The target is a DUF4259 domain-containing protein from Streptomyces.

Target sequence: MGSWGTNIFESDETLDLLDEFTEAEDATTALQIVETALASAASYDEVMEASVGARAVAAGAIVAESCQPGSLAAFGAVETEGPRIFATDELIQLALRAVDAAWGPDSEWMDLWIESGDELEYAARIEKIRNALNSQNSRIRD

Starting binder sequence: SEEEAANDAKYEAYMAELREAAKNAKSGGERERLNTEMELLTIYHEWRKNPGAKKEYRAESRRRRQ

Predicted complex (target, then binder):
């Protein structure tokens, strides 16, 4: 299982992706790590392996940080500094599709949270990711 | 059981929050997304109580993809 709470970055698998992202050599590599995780989940055509779902949720949360600064800390990340990526509309839509797949009925990541009895708490976290990703659709220009 | 009753109470409370959010949704798209989330959580709540329902859902889903 490798989880010690219900926040996004309170699991081994999600922290592993966050570490890859924060330790990337540059923004291009960081973006590729995020895009690869999202694309893997979004294109999954079978029951999704838990590791694929976890990485998609972590990558979605990283895109959410680009959309709404402060998101990583809210999702339980202790170290929130890393390469800056720009969340294009395309990246945002990929993240939404990937997160929906990872929290969908054919995901073993979702299975783990049902089995632990924490699916409602985790669903609330997923909803916050979706809300942050959708905050850019309003084109808020501070 | 007490655990099952506690889980049902958590479920009903969260579903009530989602229903209220859907009533206050700012767009049709947001309302539809919240309705989809409520449908998914209803399914997951059933699977928690009856793991056989999950197997049937996935078998049916697989047949539809073929």
């Amino acid at each position: 299982m490798g989880s010690w709470g219900t926040n996004i970055f309170e699991s081994d698998e999600t922290l592993d992706l966050l570490d890859e992202f924060t330790e990337a050599e540059d923004a291009t590599t960081a973006l590729q790590i995020v895009e690869t995780a999202l694309a893997s989940a979004a294109s999954y055509d079978e029951v999704m392996e838990a590791s694929v779902g976890a990485r998609a949720v972590a990558a979605g949360a990283i895109v959410a940080e680009s959309c709404q600064p402060g998101s990583l800390a809210a999702f339980g990340a202790v170290e929130t500094e890393g390469p800056r990526i720009f969340a294009t509309d395309e990246l945002i839509q990929l993240a939404l599709r990937a997160v929906d797949a990872a929290w969908g009925p054919d995901s073993e990541w979702m299975d783990l949270w049902i089995e632990s009895g924490d699916e409602l708490e985790y669903a609330a976290r997923i909803e916050k990711i979706r809300n942050a990703l959708n905050s850019q659709n309003s084109r808020i220009r501070d | 059981s007490e655990e099952e009753a506690a889980n049902d109470a958590k479920y009903e409370a969260y579903m009530a929050e989602l229903r209220e959010a859907a009533k206050n949704a700012k767009s049709g798209g947001e309302r539809e997304r919240l309705n989809t989330e409520m449908e998914l959580l209803t399914i997951y709540h059933e699977w928690r109580k009856n793991p056989g329902a999950k197997k049937e859902y996935r078998a049916e889903s697989r047949r539809r993809r073929q």

Every structure here, and every gain, loss or tie in binding, is computed rather than measured.

## Candidate 1: W47F

The sequence containing W47F is predicted to bind more loosely than the starting design, our first baseline. W47, on the binder's second helix, rests against the target's P105 and M110. The variant has no reliable pose, but the smaller phenyl ring may cover that nonpolar patch less well. W47 stays.

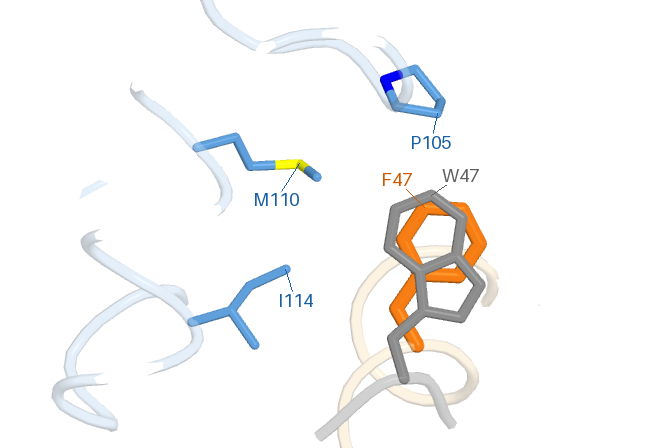
W47F beside target P105, M110 and I114, with the old side chain gray, the new one orange and target residues blue. Each close-up shows one of several predicted models, with close polar atoms joined by dashes; the text follows the consensus of the predictions, so the two can differ.

## Candidate 2: Y11R + R58L

Y11R + R58L is worth a look, because it severely impairs predicted binding. Y11, on the binder's first helix, lies against target L120. R58, on the third, forms salt bridges with target D106 and D111 and hydrogen-bonds to the P105 backbone. Leucine can make none of those polar bonds, but with two changes and no dependable pose, we cannot divide the blame.

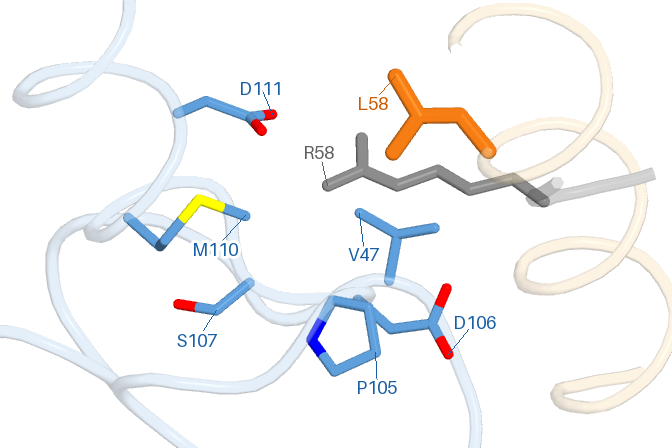
R58L, laid onto the earlier design's pose, near target P105, D106 and D111.

## Candidate 3: K10E

For the K10E variant, we'd expect binding on par with the baseline's. This first-helix lysine pairs with target E121 and hydrogen-bonds to the G117 backbone. Glutamate loses both, sits near E121's like charge and keeps only the packing on target L120. Those bonds apparently contribute little overall, though the baseline retains K10.

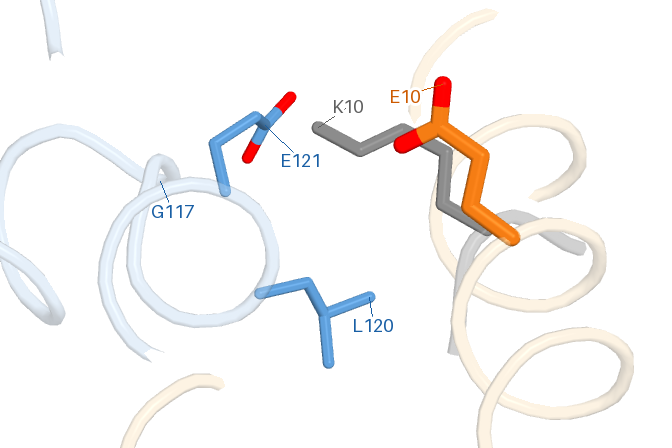
K10E with target G117, L120 and E121.

## Candidate 4: Y44F

With Y44F, the binder is predicted to hold the target more tightly. The second-helix tyrosine hydrogen-bonds to the backbone of target W103 and G104 and lies against P105, M110 and I114. Phenylalanine gives up the bonds and the P105 contact, nestling against W103, G104, M110 and I114. In these surroundings, ring packing seems to matter more than the hydroxyl. This becomes the baseline.

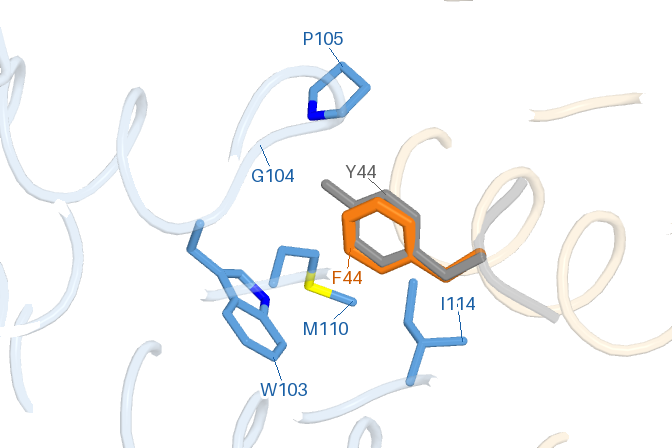
Y44F among target W103, G104, P105, M110 and I114.

## Candidate 5: E37M + Y57Q

The pair E37M + Y57Q impairs modelled binding. On the binder's second helix, M37 trades a salt bridge with target R130 for packing against W103, A123 and E127. On the third, Q57 loses the tyrosine's hold on target P105, and binder S61 also lets go of target D106. The new packing apparently fails to cover the losses, though neither change is tested alone.

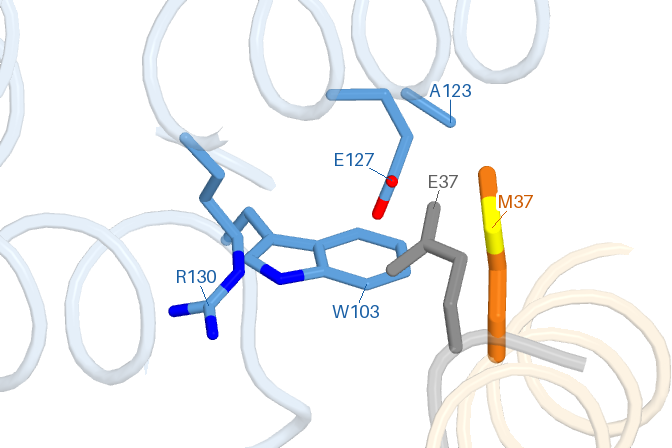
E37M near target W103, A123, E127 and R130.

## Candidate 6: L40R

For L40R, we'd expect roughly the baseline's affinity. The second-helix leucine sits on target P105. Arginine instead forms a salt bridge with target D100, hydrogen-bonds to the D100 and W103 backbone and leans on W103. Burying its charge close to target R130 may cancel the benefit. The baseline keeps L40.

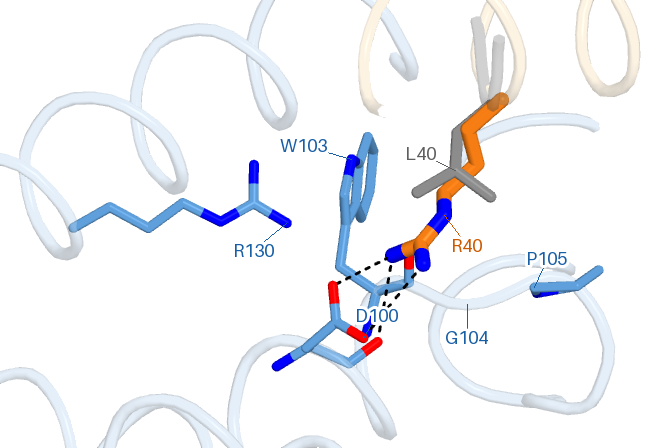
L40R with target D100, W103, P105 and R130.

## Candidate 7: F44L + R48A

The sequence carrying F44L + R48A binds more loosely in the prediction. Together these second-helix changes remove the ring against target W103, M110 and I114 and the arginine paired with target E119. The model cannot place the variant with confidence, and either loss could be responsible.

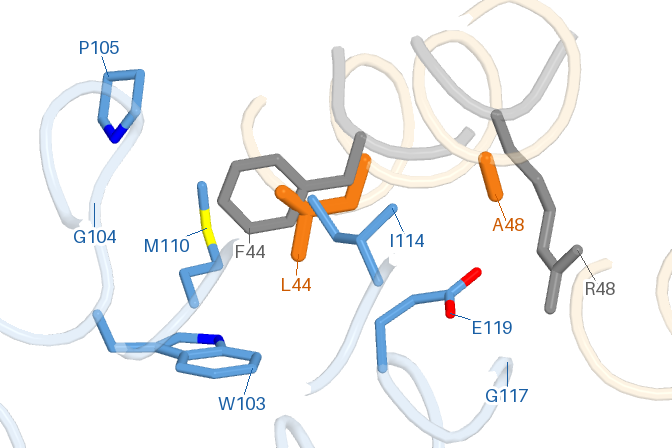
F44L + R48A near target W103, M110, I114 and E119.

## Candidate 8: R58K

R58K deserves a look, because it weakens predicted binding. Lysine keeps the salt bridge to target D111 and the hydrogen bond to the P105 backbone, but loses D106, the S107 backbone and V47. Binder K54 gains a salt bridge with target E115, which is not enough. Charge alone seems insufficient at 58, where arginine's broad guanidinium group can engage several partners at once.

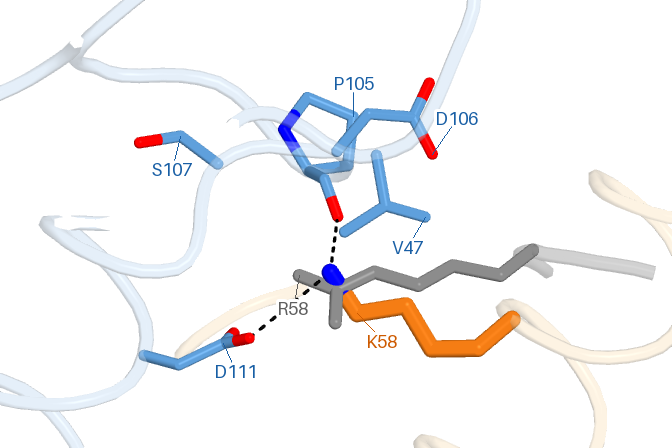
R58K with target V47, P105, D106, S107 and D111.

## Candidate 9: R33M

With R33M, we'd expect binding to stay about level. On the binder's second helix, a salt bridge to target E127 and a hydrogen bond to N131 give way to packing against target R130. The position seems to accept either arrangement, and R33 remains.

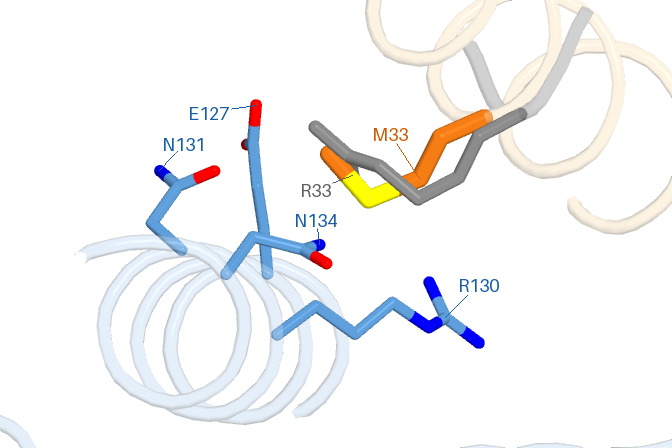
R33M near target E127, R130 and N131.

## Candidate 10: L41K

The L41K sequence is predicted to bind far more loosely. L41, in the middle of the binder's second helix, meets target L120. No credible pose emerges for the variant, but a likely reason is the cost of bringing a charged amine into a hydrophobic contact. L41 stays.

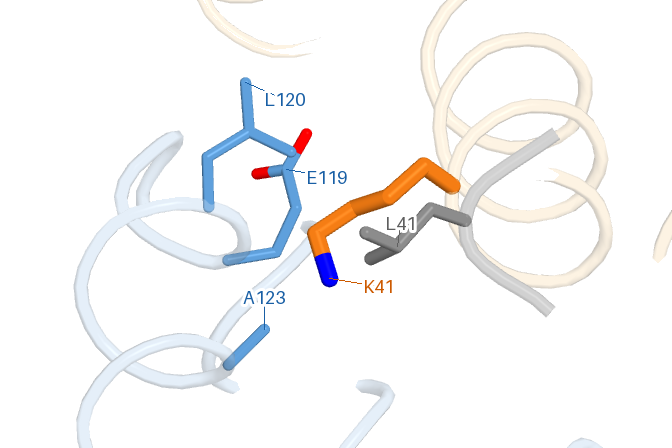
L41K beside target E119, L120 and A123.

## Candidate 11: F44Y + R58K

Combining F44Y + R58K sharply impairs computed binding. This restores the hydroxyl facing the target's W103 and G104 and shortens the side chain that spans its D106 and D111. The pose is too uncertain to read contacts from. Each residue has already fared worse than the one it replaces, so the penalties may compound.

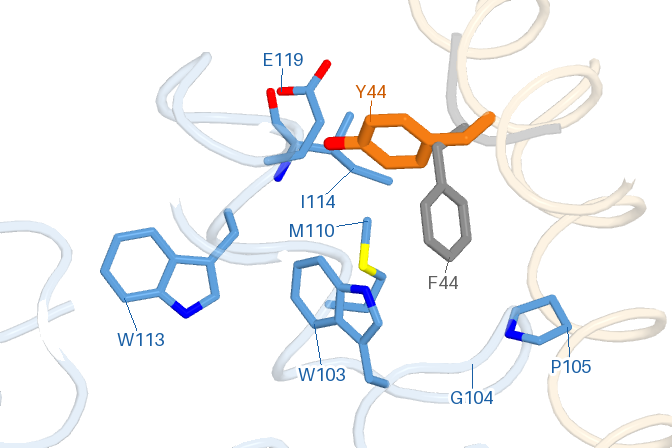
F44Y, laid onto the earlier design's pose, near target W103, G104, M110 and I114.

## Candidate 12: R58P

For R58P, we'd expect much weaker binding than the baseline's. Proline cannot reproduce arginine's bonds to the target's P105–S107 loop and D111, and it may also kink the binder's third helix. Without a trustworthy pose, we cannot separate those effects.

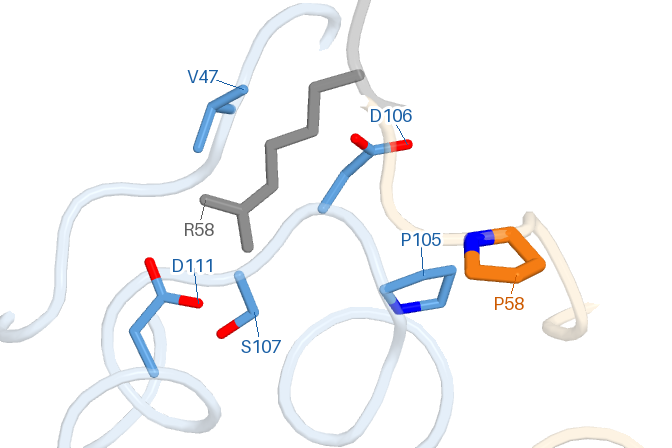
R58P, laid onto the earlier design's pose, with target P105, D106, S107 and D111.

## Candidate 13: R58K + R65D

The sequence with R58K + R65D binds more loosely in the model. K58 again holds only target D111 and the P105 backbone. Near the binder's C terminus, R65 pairs with target D106 and hydrogen-bonds to the D45 backbone, whereas aspartate merely grazes D45 and E46. That acidic patch should disfavor aspartate, but R58K alone also brings a clear drop, so R65D's share is uncertain.

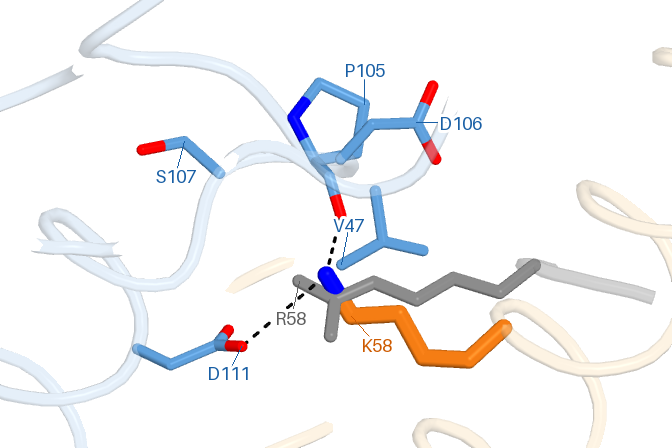
R58K near target V47, P105, D106 and D111.

## Candidate 14: Y14F + R48M

Y14F + R48M merits a look, because it greatly reduces predicted binding. Y14, on the binder's first helix, lies against target A124, while R48 pairs with target E119. The changes remove a hydroxyl and a charge, and no convincing pose results. Both candidates that replace R48 fare worse, but each carries a second change.

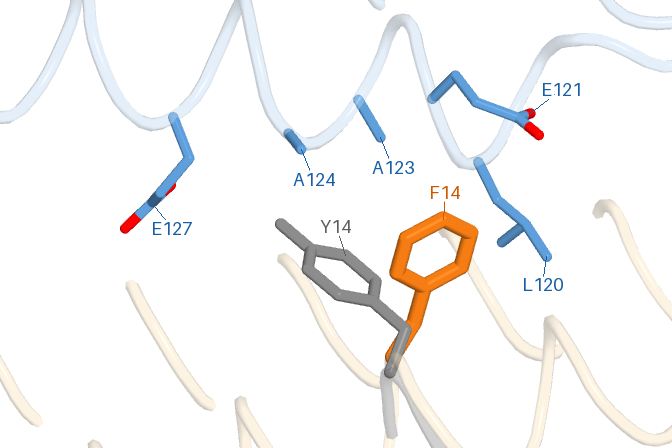
Y14F, laid onto the earlier design's pose, near target L120, A123 and A124.

## Candidate 15: N7H

For the N7H variant, we'd expect stronger binding than the baseline's. Early in the binder's first helix, asparagine only brushes target E119 and L120. Histidine settles against G117, E119 and L120 and hydrogen-bonds to E119, while binder Y14 gains contact with target A123. The larger ring probably fills an underused edge of the interface. Binder R48 loses its salt bridge to target E119, so that pairing appears dispensable here. H7 joins the baseline.

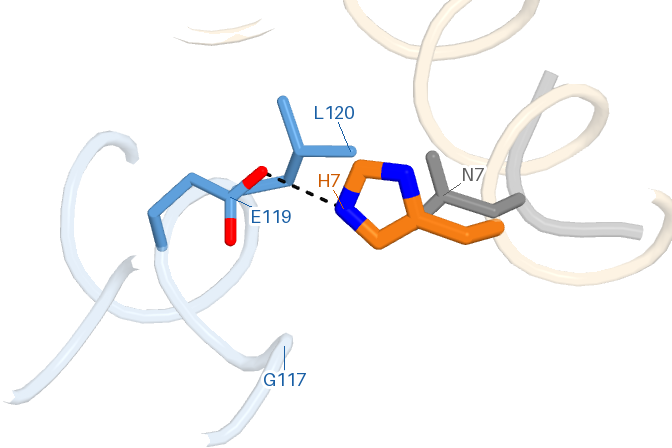
N7H with target G117, E119 and L120.

## Candidate 16: L40R + F44Y

The sequence containing L40R + F44Y is predicted to bind more tightly. R40 exchanges leucine's packing on target W103, G104 and P105 for a salt bridge with D100 and hydrogen bonds to the D100 and W103 backbone, despite nearby R130. Y44 also bonds to the target's W103 backbone while lying against P105, M110 and I114, and binder W47 regains target M110.

Earlier, L40R was neutral and phenylalanine beat tyrosine. One turn apart, the two may cooperate in satisfying the same stretch of target backbone, but H7 is now present too, and neither change is isolated on this baseline. Both are kept.

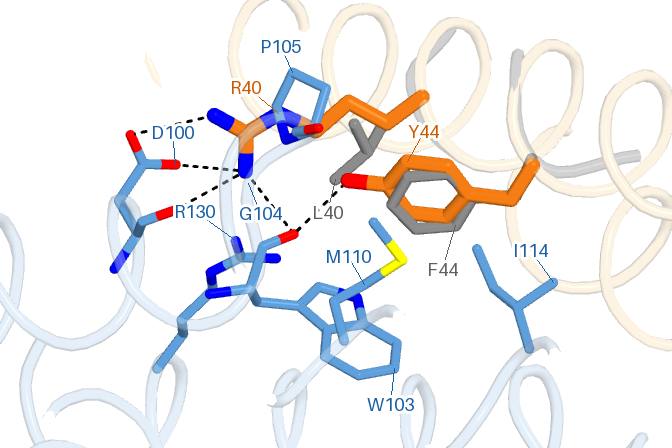
L40R + F44Y with target D100, W103, P105, M110, I114 and R130.

## What the predictions favor

The best design is the starting sequence with N7H + L40R + Y44 restored. It has a confidently modelled interface and is predicted to bind far better than the start.

Final binder sequence: SEEEAAHDAKYEAYMAELREAAKNAKSGGERERLNTEMERLTIYHEWRKNPGAKKEYRAESRRRRQ

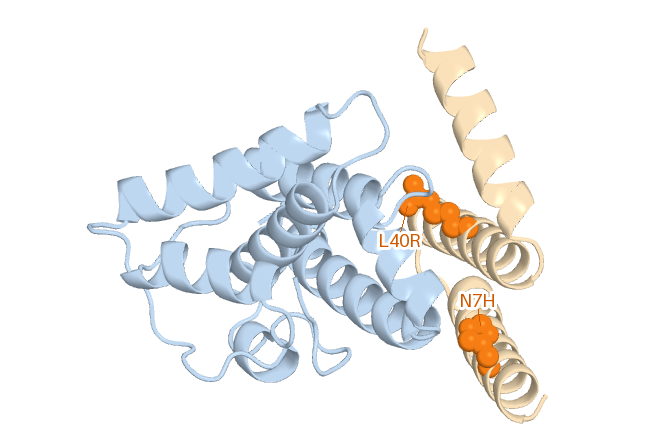
The final complex, with the target pale blue, the binder pale orange and the side chains that differ from the start as orange spheres.

The predictions favor a nonpolar center on the binder's second helix: leucine at 41 facing target L120 and A123, an aromatic ring at 44 against M110 and I114, and tryptophan at 47 over P105. At 44, phenylalanine is preferred alongside L40, while tyrosine works with R40 and H7.

Around that center, they favor binder R58 spanning target D106 and D111, H7 reaching target E119, and R40 meeting target D100 when Y44 is its neighbor. Binder positions 10 and 33 tolerate the replacements tried. Y11, Y14, E37, R48, Y57 and R65 are sensible to retain, though they were changed only in pairs.

The changes to avoid are lysine at 41, shrinking W47 to phenylalanine and, most consistently, replacing R58, where even lysine weakens predicted binding.